Substitutions in a nanobody against a Bacillota cupin type-2 domain-containing protein

The target, a cupin type-2 domain-containing protein from Bacillota: MEPTIYTCTERKPPGTPPVLKEELYRADAHDFNLVRADPGADRPPHPHDAGDSFMLVLEGELHLHVDGRVYPLMPGQLAVIPRGAVRGFTAGPQGATFFAAHLRG

The starting nanobody, numbered sequentially along the chain: EVKLVESGGGLVQPGGSLRLSCAASGSISSFFQIGWYRQTPGKQRDLVADIDNSGSIYYGDSVKGRFTISRDNTKNTVYLQMNSLKPEDTAVYYCYGEDYGEDNYWGQGTQVTVSS

A model of the two together, with the target as the first chain:
């Protein structure tokens, strides 16, 4: 068995959507994604009841919105967002790259 | 639960055209973005075309000018018109959507083969 190895620091290609999501892995109870966002790109706050979320910032700056509050995240910081929270984000002035996992169950 | 179902793939000669359809079992308005990716064996999925919730359209560089994405809101269907097809366009084409809850939806894939 050989592992699948991803390089998560590649730059977002030009001409792609402002928030580009690449699904790295998916199983019944969890998924892993690489998310790359242009400067100022956003995802509006929304509930996610199915599972907890884990967001690790790799590059840039992510302004995480959770239940009406804003949490700025820098590279190397990990946020754990419990299911049921109303969450969204805005990428900072240099954009943002982050690893995102959802654990359901 | 929303499902995405592709149709319209097949075998075509170079220079030919195909139209792919992606029917959603629910309202397209539940998607933050919806579009098409393609994959050849041993490679990652490549963006082909995408429509976001504001109506903005994005194309991969290798298909720009040849492919056109469109939507029909009354049918909850997204189309990919593929013109001037090349052997390099041979791939499995997947309909992809992301809803506002951050869930990813993929269709089953439809094979497009461009061969002389």
């Amino acid at each position: 068995m050989e592992p699948t190895i991803y390089t998560c620091t590649e730059r977002k290609p030009p001409g792609t959507p402002p928030v580009l999501k690449e699904e790295l892995y998916r199983a019944d109870a969890h998924d892993f994604n690489l998310v790359r966002a242009d400067p100022g790109a956003d995802r509006p706050p929304h509930p996610h009841d199915a599972g907890d979320s884990f967001m690790l910032v790799l590059e840039g700056e992510l302004h995480l919105h959770v239940d009406g509050r804003v949490y700025p995240l820098m590279p190397g910081q990990l946020a754990v967002i419990p299911r049921g929270a109303v969450r969204g984000f805005t990428a900072g002035p240099q954009g943002a790259t982050f690893f995102a996992a959802h654990l359901r169950g | 639960e929303v499902k995405l179902v592709e149709s319209g793939g097949g075998l075509v000669q170079p220079g030919g055209s195909l139209r792919l359809s992606c029917a959603a079992s629910g309202s397209i308005s539940s998607f933050f973005q919806i579009g098409w990716y393609r994959q050849t064996p041993g490679k990652q999925r490549d963006l082909v075309a995408d429509i976001d919730n504001s109506g903005s359209i994005y194309y991969g560089d290798s298909v720009k000018g040849r492919f056109t994405i469109s939507r029909d809101n009354t049918k909850n269907t997204v189309y990919l018109q593929m013109n001037s097809l090349k052997p390099e366009d041979t791939a499995v084409y997947y309909c992809y959507g992301e809803d506002y809850g951050e869930d990813n939806y993929w269709g089953q894939g439809t094979q497009v083969t461009v061969s002389s």

All structures and binding effects described here come from computation, and none from measurement.

The first mutant is N104S, in the binder's CDR3, where the asparagine hydrogen bonds to the target's K21, E23 and N33. In this model, N104S appears to leave the binder much worse at binding than the starting sequence, which remains the working design. The mutant has no reliable placement on the target. Serine is polar but shorter, and probably cannot stand in for an amide that both donates and accepts hydrogen bonds.

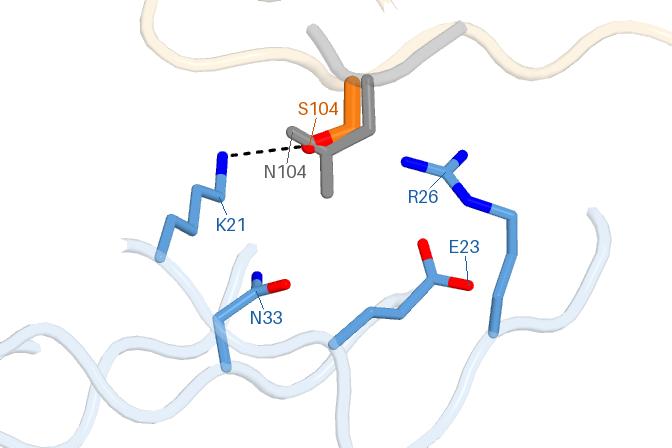
N104S near target K21, E23, R26 and N33, with the old side chain gray, the new one orange and the target's residues blue. Each close-up shows one of several predicted models, with close polar atoms joined by dashes; the description keeps to bonds found in a majority of the models.

N104D changes the same amide, with its bonds to target K21, E23 and N33, into a carboxylate of similar shape. Once it is made, the binder is predicted to grip far more loosely than the working design does. No trustworthy complex emerges. Aspartate cannot donate a side-chain hydrogen bond and brings negative charge toward the target's E23, either of which could be costly.

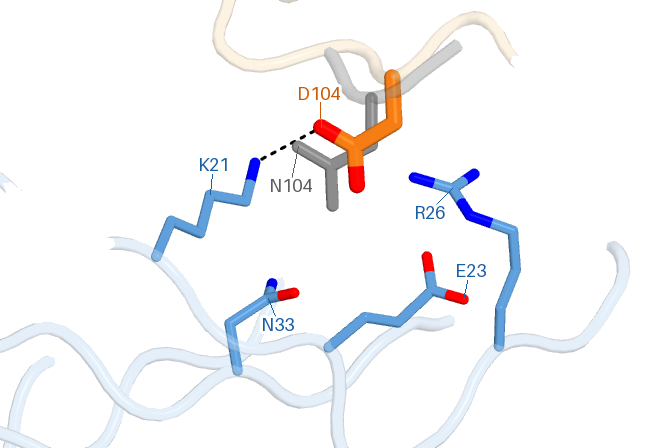
N104D with target K21, E23, R26 and N33.

G101H adds a side chain to a CDR3 glycine that only brushes the target's H46, P47 and H48. Against the working design, the computed outcome is negative for binding. The histidine packs against target P47 and hydrogen bonds to its backbone, yet the design is worse off. The loop may depend on glycine's flexibility or small size more than it benefits from added contact.

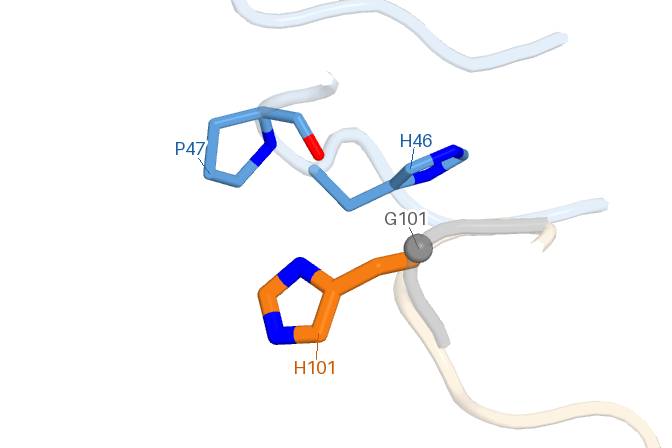
G101H beside target H46 and P47.

E98D shortens a CDR3 glutamate that rests against the target's K21 and forms salt bridges with K21 and R43. The substitution is predicted to compromise affinity severely, and the model cannot place the mutant with confidence. Since the charge is unchanged, reach probably matters: aspartate is a methylene shorter and may be unable to meet both basic side chains.

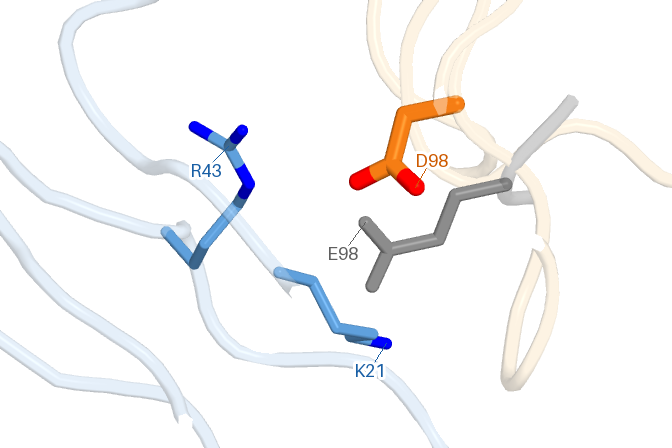
E98D with target K21 and R43.

Consider I57K, at a CDR2 position with no lasting contact with the target. In the prediction it tends to leave binding alone, and the working design keeps its isoleucine. The lysine also stays clear of the target, which probably explains why trading a hydrophobic side chain for a charged one matters so little.

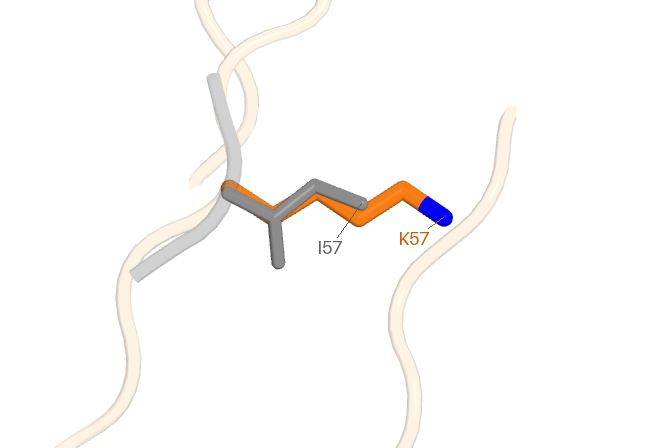
I57K, with no target residue close enough to draw.

N104W puts a large aromatic ring in place of the CDR3 amide that bonds to target K21, E23 and N33. In this model, it appears to leave the binder far worse at binding, with no dependable arrangement of the two proteins. An indole is likely too bulky and too hydrophobic for this patch of charged and polar side chains.

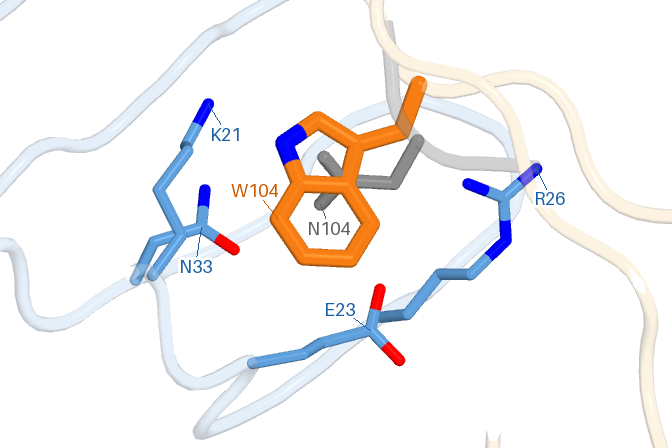
N104W among target K21, E23, R26 and N33.

E102P replaces a heavily engaged CDR3 glutamate. It forms a salt bridge with the target's R87, hydrogen bonds to H46 and H102, packs against H46, and bonds to K21 through its backbone. Once E102P is made, the predicted grip is far looser than the working design's, and the binder's position becomes uncertain. Proline removes the carboxylate and the backbone NH while constraining the loop, so several losses probably add up.

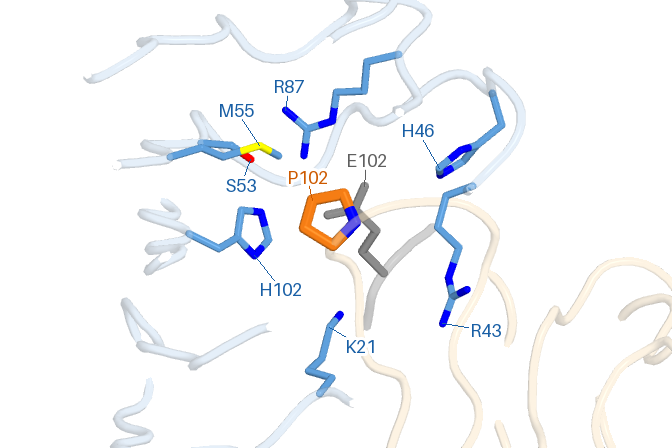
E102P with target residues including K21, R43, H46, R87 and H102.

D103N neutralizes the next CDR3 residue, an aspartate that just grazes the target's H48. Against the working design, the computed outcome is positive for binding, and D103N is carried forward. The asparagine itself only skims target H48 and A50. Elsewhere, the backbone of binder D99 gains a hydrogen bond to target R43, while that of binder Y100 loses its bond to target H46. Removing a charge from this very acidic loop may let it settle differently, which would make the benefit indirect.

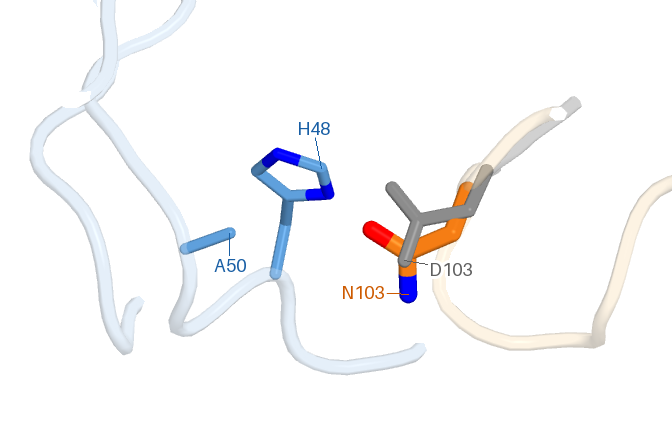
D103N near target H48 and A50.

Y58N removes a CDR2 aromatic ring that lies against the target's T16, P17 and P18. The substitution is predicted to compromise affinity heavily relative to the updated working design, and it yields no convincing complex. Prolines pack well against aromatic faces, and a small polar amide probably offers this loop too little surface.

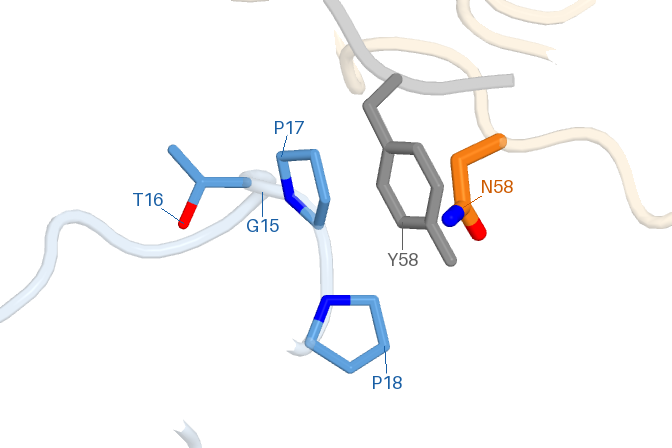
Y58N alongside target G15, T16, P17 and P18.

Consider N104Y, at the CDR3 asparagine that still hydrogen bonds to target K21, E23 and N33. In the prediction it tends to worsen binding sharply, leaving the binder without a settled position. Tyrosine has a hydroxyl to offer, but holds it at the far end of a rigid ring. As with tryptophan, bulk is a likely problem.

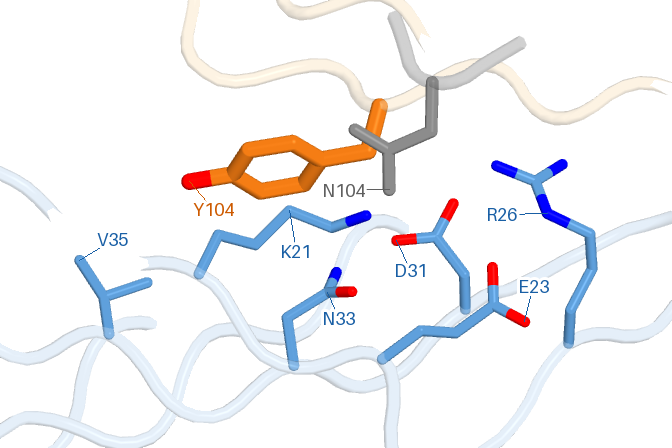
N104Y with target K21, E23, R26, D31, N33 and V35.

F32T changes a CDR1 phenylalanine that packs against the target's R43. In this model, it appears to leave the binder much worse at binding, and no reliable bound structure is found. An aromatic face suits an arginine, covering either its aliphatic stem or its flat charged group. A short, branched threonine presumably cannot do the same.

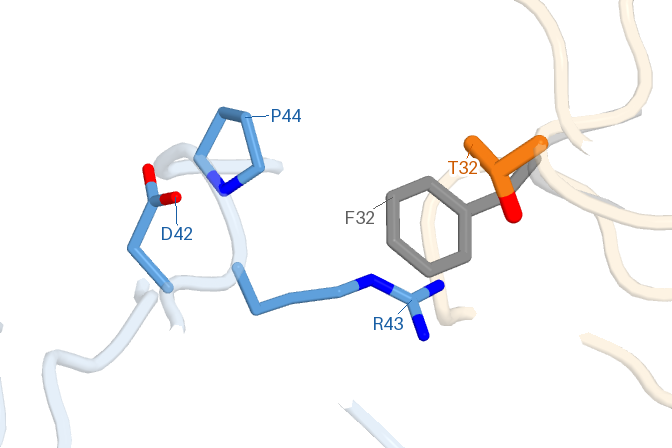
F32T laid onto the earlier design's pose, near target D42, R43 and P44.

N104D is tried again, now alongside D103N, with the original asparagine bonding to target K21, E23 and N33. Once it is made, the binder is predicted to hold the target far more loosely than the working design does. The placement is again unreliable. Removing the neighboring negative charge does not appear to make room for one here, consistent with a local mismatch with target E23.

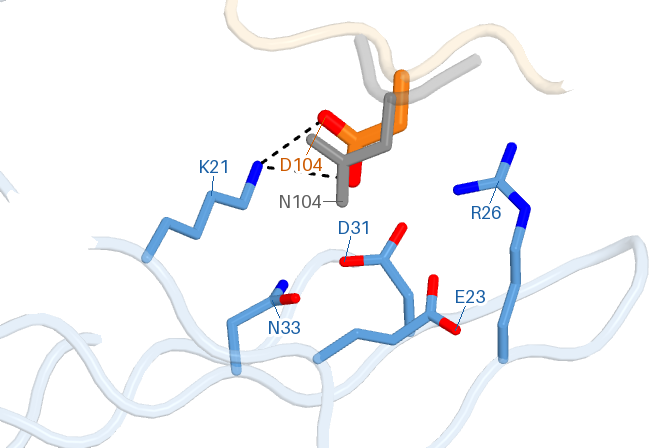
N104D in the D103N background, with target K21, E23, R26, D31 and N33.

Y58Q swaps the CDR2 tyrosine lying along target T16, P17 and P18 for glutamine. Against the working design, the computed outcome is strongly negative for binding, with no credible docked arrangement. Glutamine reaches farther than asparagine but fares similarly, suggesting that what both lack is the broad, flat ring.

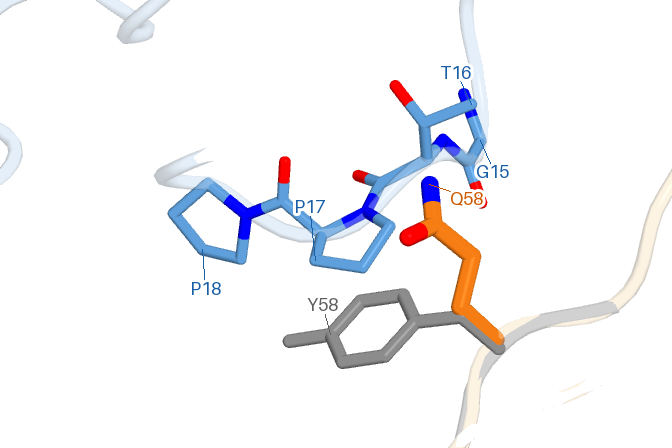
Y58Q laid onto the earlier design's pose, beside target G15, T16, P17 and P18.

E98I puts a hydrophobic side chain in place of the CDR3 glutamate that pairs with the target's K21 and R43. The substitution is predicted to compromise affinity greatly, and the model cannot settle on a complex. Isoleucine could in principle pack against the lysine's stem, but offers nothing to either positive charge. Together with E98D, this suggests that the position needs both charge and length.

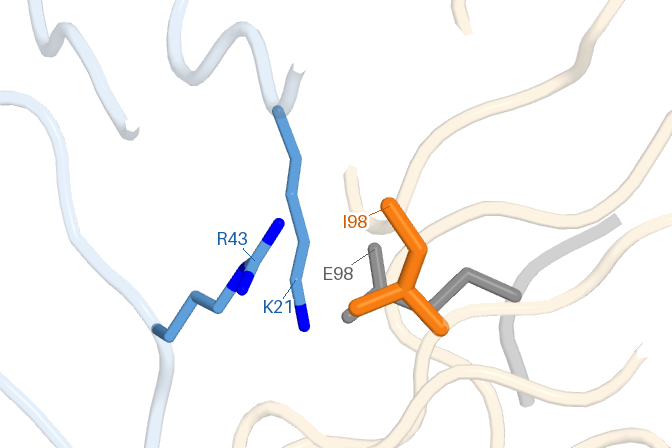
E98I with target K21 and R43.

Consider D50P, which replaces a CDR2 aspartate that packs against the target's P17. In the prediction it tends to improve binding, and it joins D103N in the working design. The proline makes no lasting target contact, while binder L47 loses its packing on target T16 and binder Y58 its packing on target P18. These contacts do not explain the gain. Removing a charge from beside a nonpolar proline may help, as may a shift in how the binder sits.

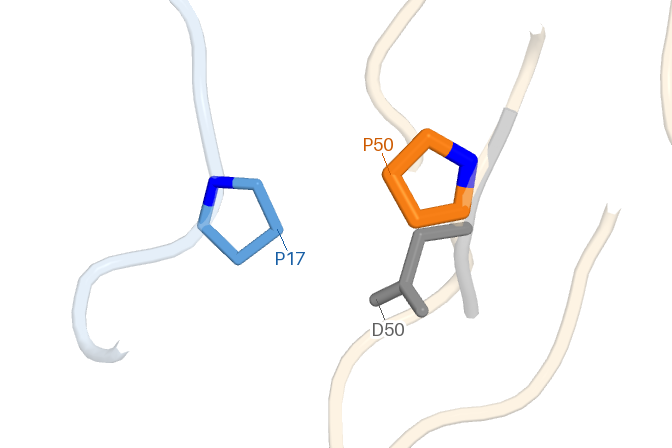
D50P near target P17.

F32M alters the CDR1 phenylalanine, which in the new working design packs against target V19 as well as R43. In this model, it appears to leave the binder far worse at binding. Methionine keeps the packing on R43 but loses that on V19. With threonine also faring poorly, the position seems to need the breadth and rigidity of a ring, beyond simple hydrophobicity.

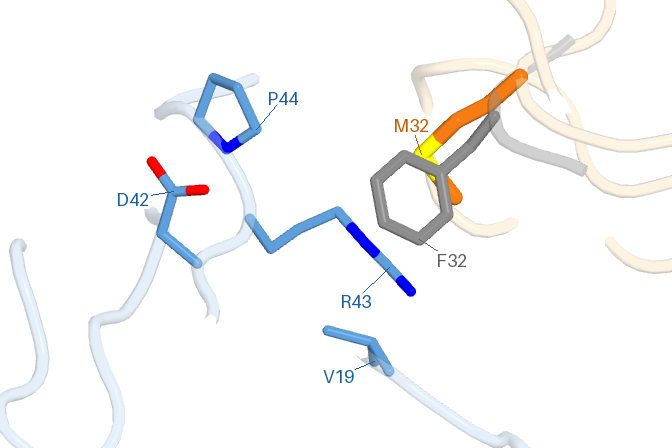
F32M with target V19, D42, R43 and P44.

N104Q lengthens the CDR3 asparagine, which now only grazes the target's R26 and no longer shows its earlier hydrogen bonds. Once N104Q is made, the predicted grip is much looser than the working design's. The glutamine packs against target K21, and binder Q33, L47 and Y58 gain packing on target P17, T16 and P18, respectively. The added contacts do not account for the loss. Asparagine's exact size may matter for the shape of the loop even when it touches little.

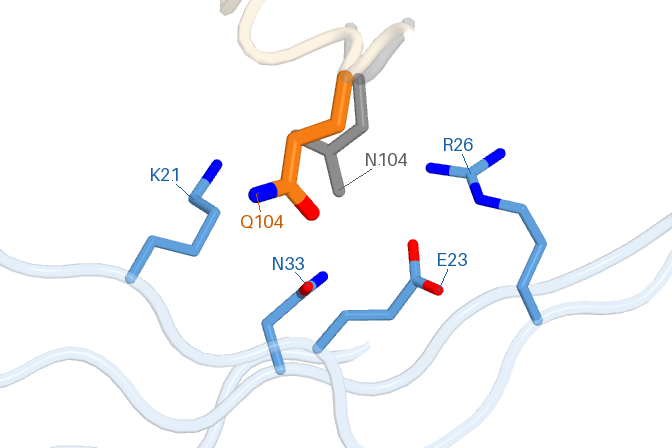
N104Q with target K21, E23, R26 and N33.

N104D is next made in the background carrying both D50P and D103N, replacing that same light contact with target R26. Against the working design, the computed outcome is negative for binding, though less severely than before. The aspartate forms salt bridges with target K21 and R26, and binder Y58 regains its packing on target P18. However, the new carboxylate lies close to target E23, and that repulsion may outweigh the favorable pairs.

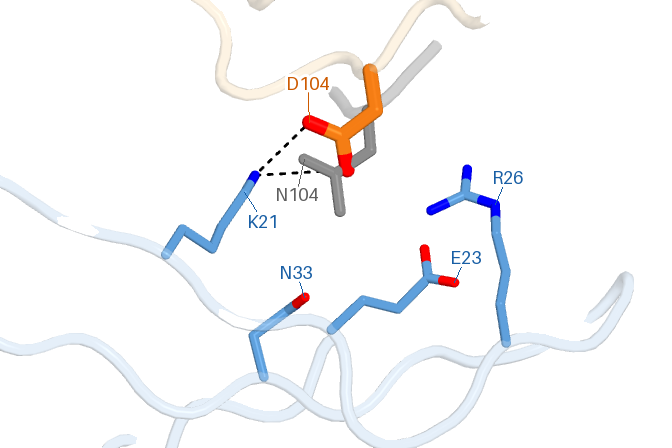
N104D in the D50P and D103N background, with target K21, E23, R26 and N33.

Y59W enlarges a CDR2 tyrosine that has no persistent contact with the target. The substitution is predicted to compromise affinity markedly. The tryptophan just brushes target G15, while binder Q33, L47 and Y58 pick up packing on target P17, T16 and P18, respectively. Nothing in these contacts explains the decline, although the larger ring might disturb the binder's own structure next to Y58.

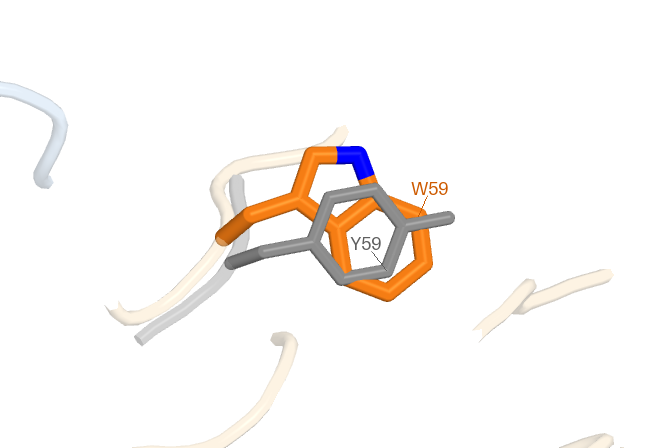
Y59W, with no target residue near enough to be drawn.

The best design overall carries D50P and D103N. It is predicted to bind far better than the starting nanobody, and its modelled interface is moderately confident.

Its sequence is: EVKLVESGGGLVQPGGSLRLSCAASGSISSFFQIGWYRQTPGKQRDLVAPIDNSGSIYYGDSVKGRFTISRDNTKNTVYLQMNSLKPEDTAVYYCYGEDYGENNYWGQGTQVTVSS

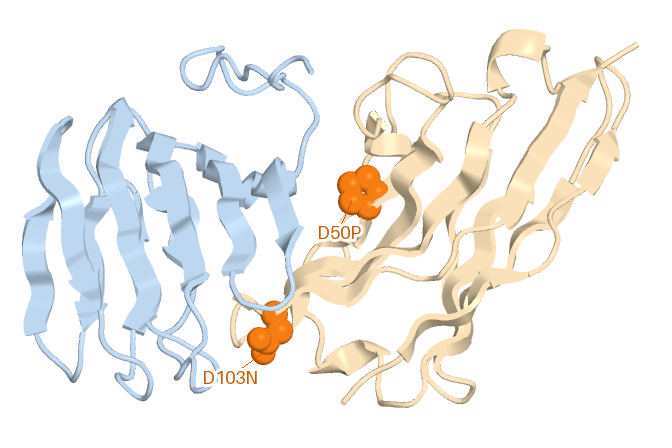
The whole final complex, with the target pale blue, the binder pale orange and the side chains that differ from the start as orange spheres.

Against this target, the predictions favor a CDR3 that presents glutamates to basic and histidine side chains. Binder E98 pairs with target K21 and R43, and neither a shorter acid nor a hydrophobic residue replaces it. Binder E102 pairs with target R87, hydrogen bonds to H46 and H102, and packs against R43 and H46, though only proline was tried in its place. The backbones of binder D99 and G101 add hydrogen bonds to target R43 and H48, respectively, and glycine is preferred to histidine at 101. Outside CDR3, the predictions favor aromatic rings, with binder F32 against target V19 and R43, and binder Y58 against T16 in the target's proline-rich loop.

The predictions also favor keeping asparagine at binder position 104, where smaller, longer, aromatic and acidic replacements all fare worse, and tyrosine over tryptophan at 59. Both computed gains come from replacing aspartates that form no salt bridge with the target, at binder positions 50 and 103. The changes to avoid are removing the interface glutamates or rings, placing an acid near target E23, and adding bulk just to make more contact, since several mutants gain contacts and are still predicted to bind less well.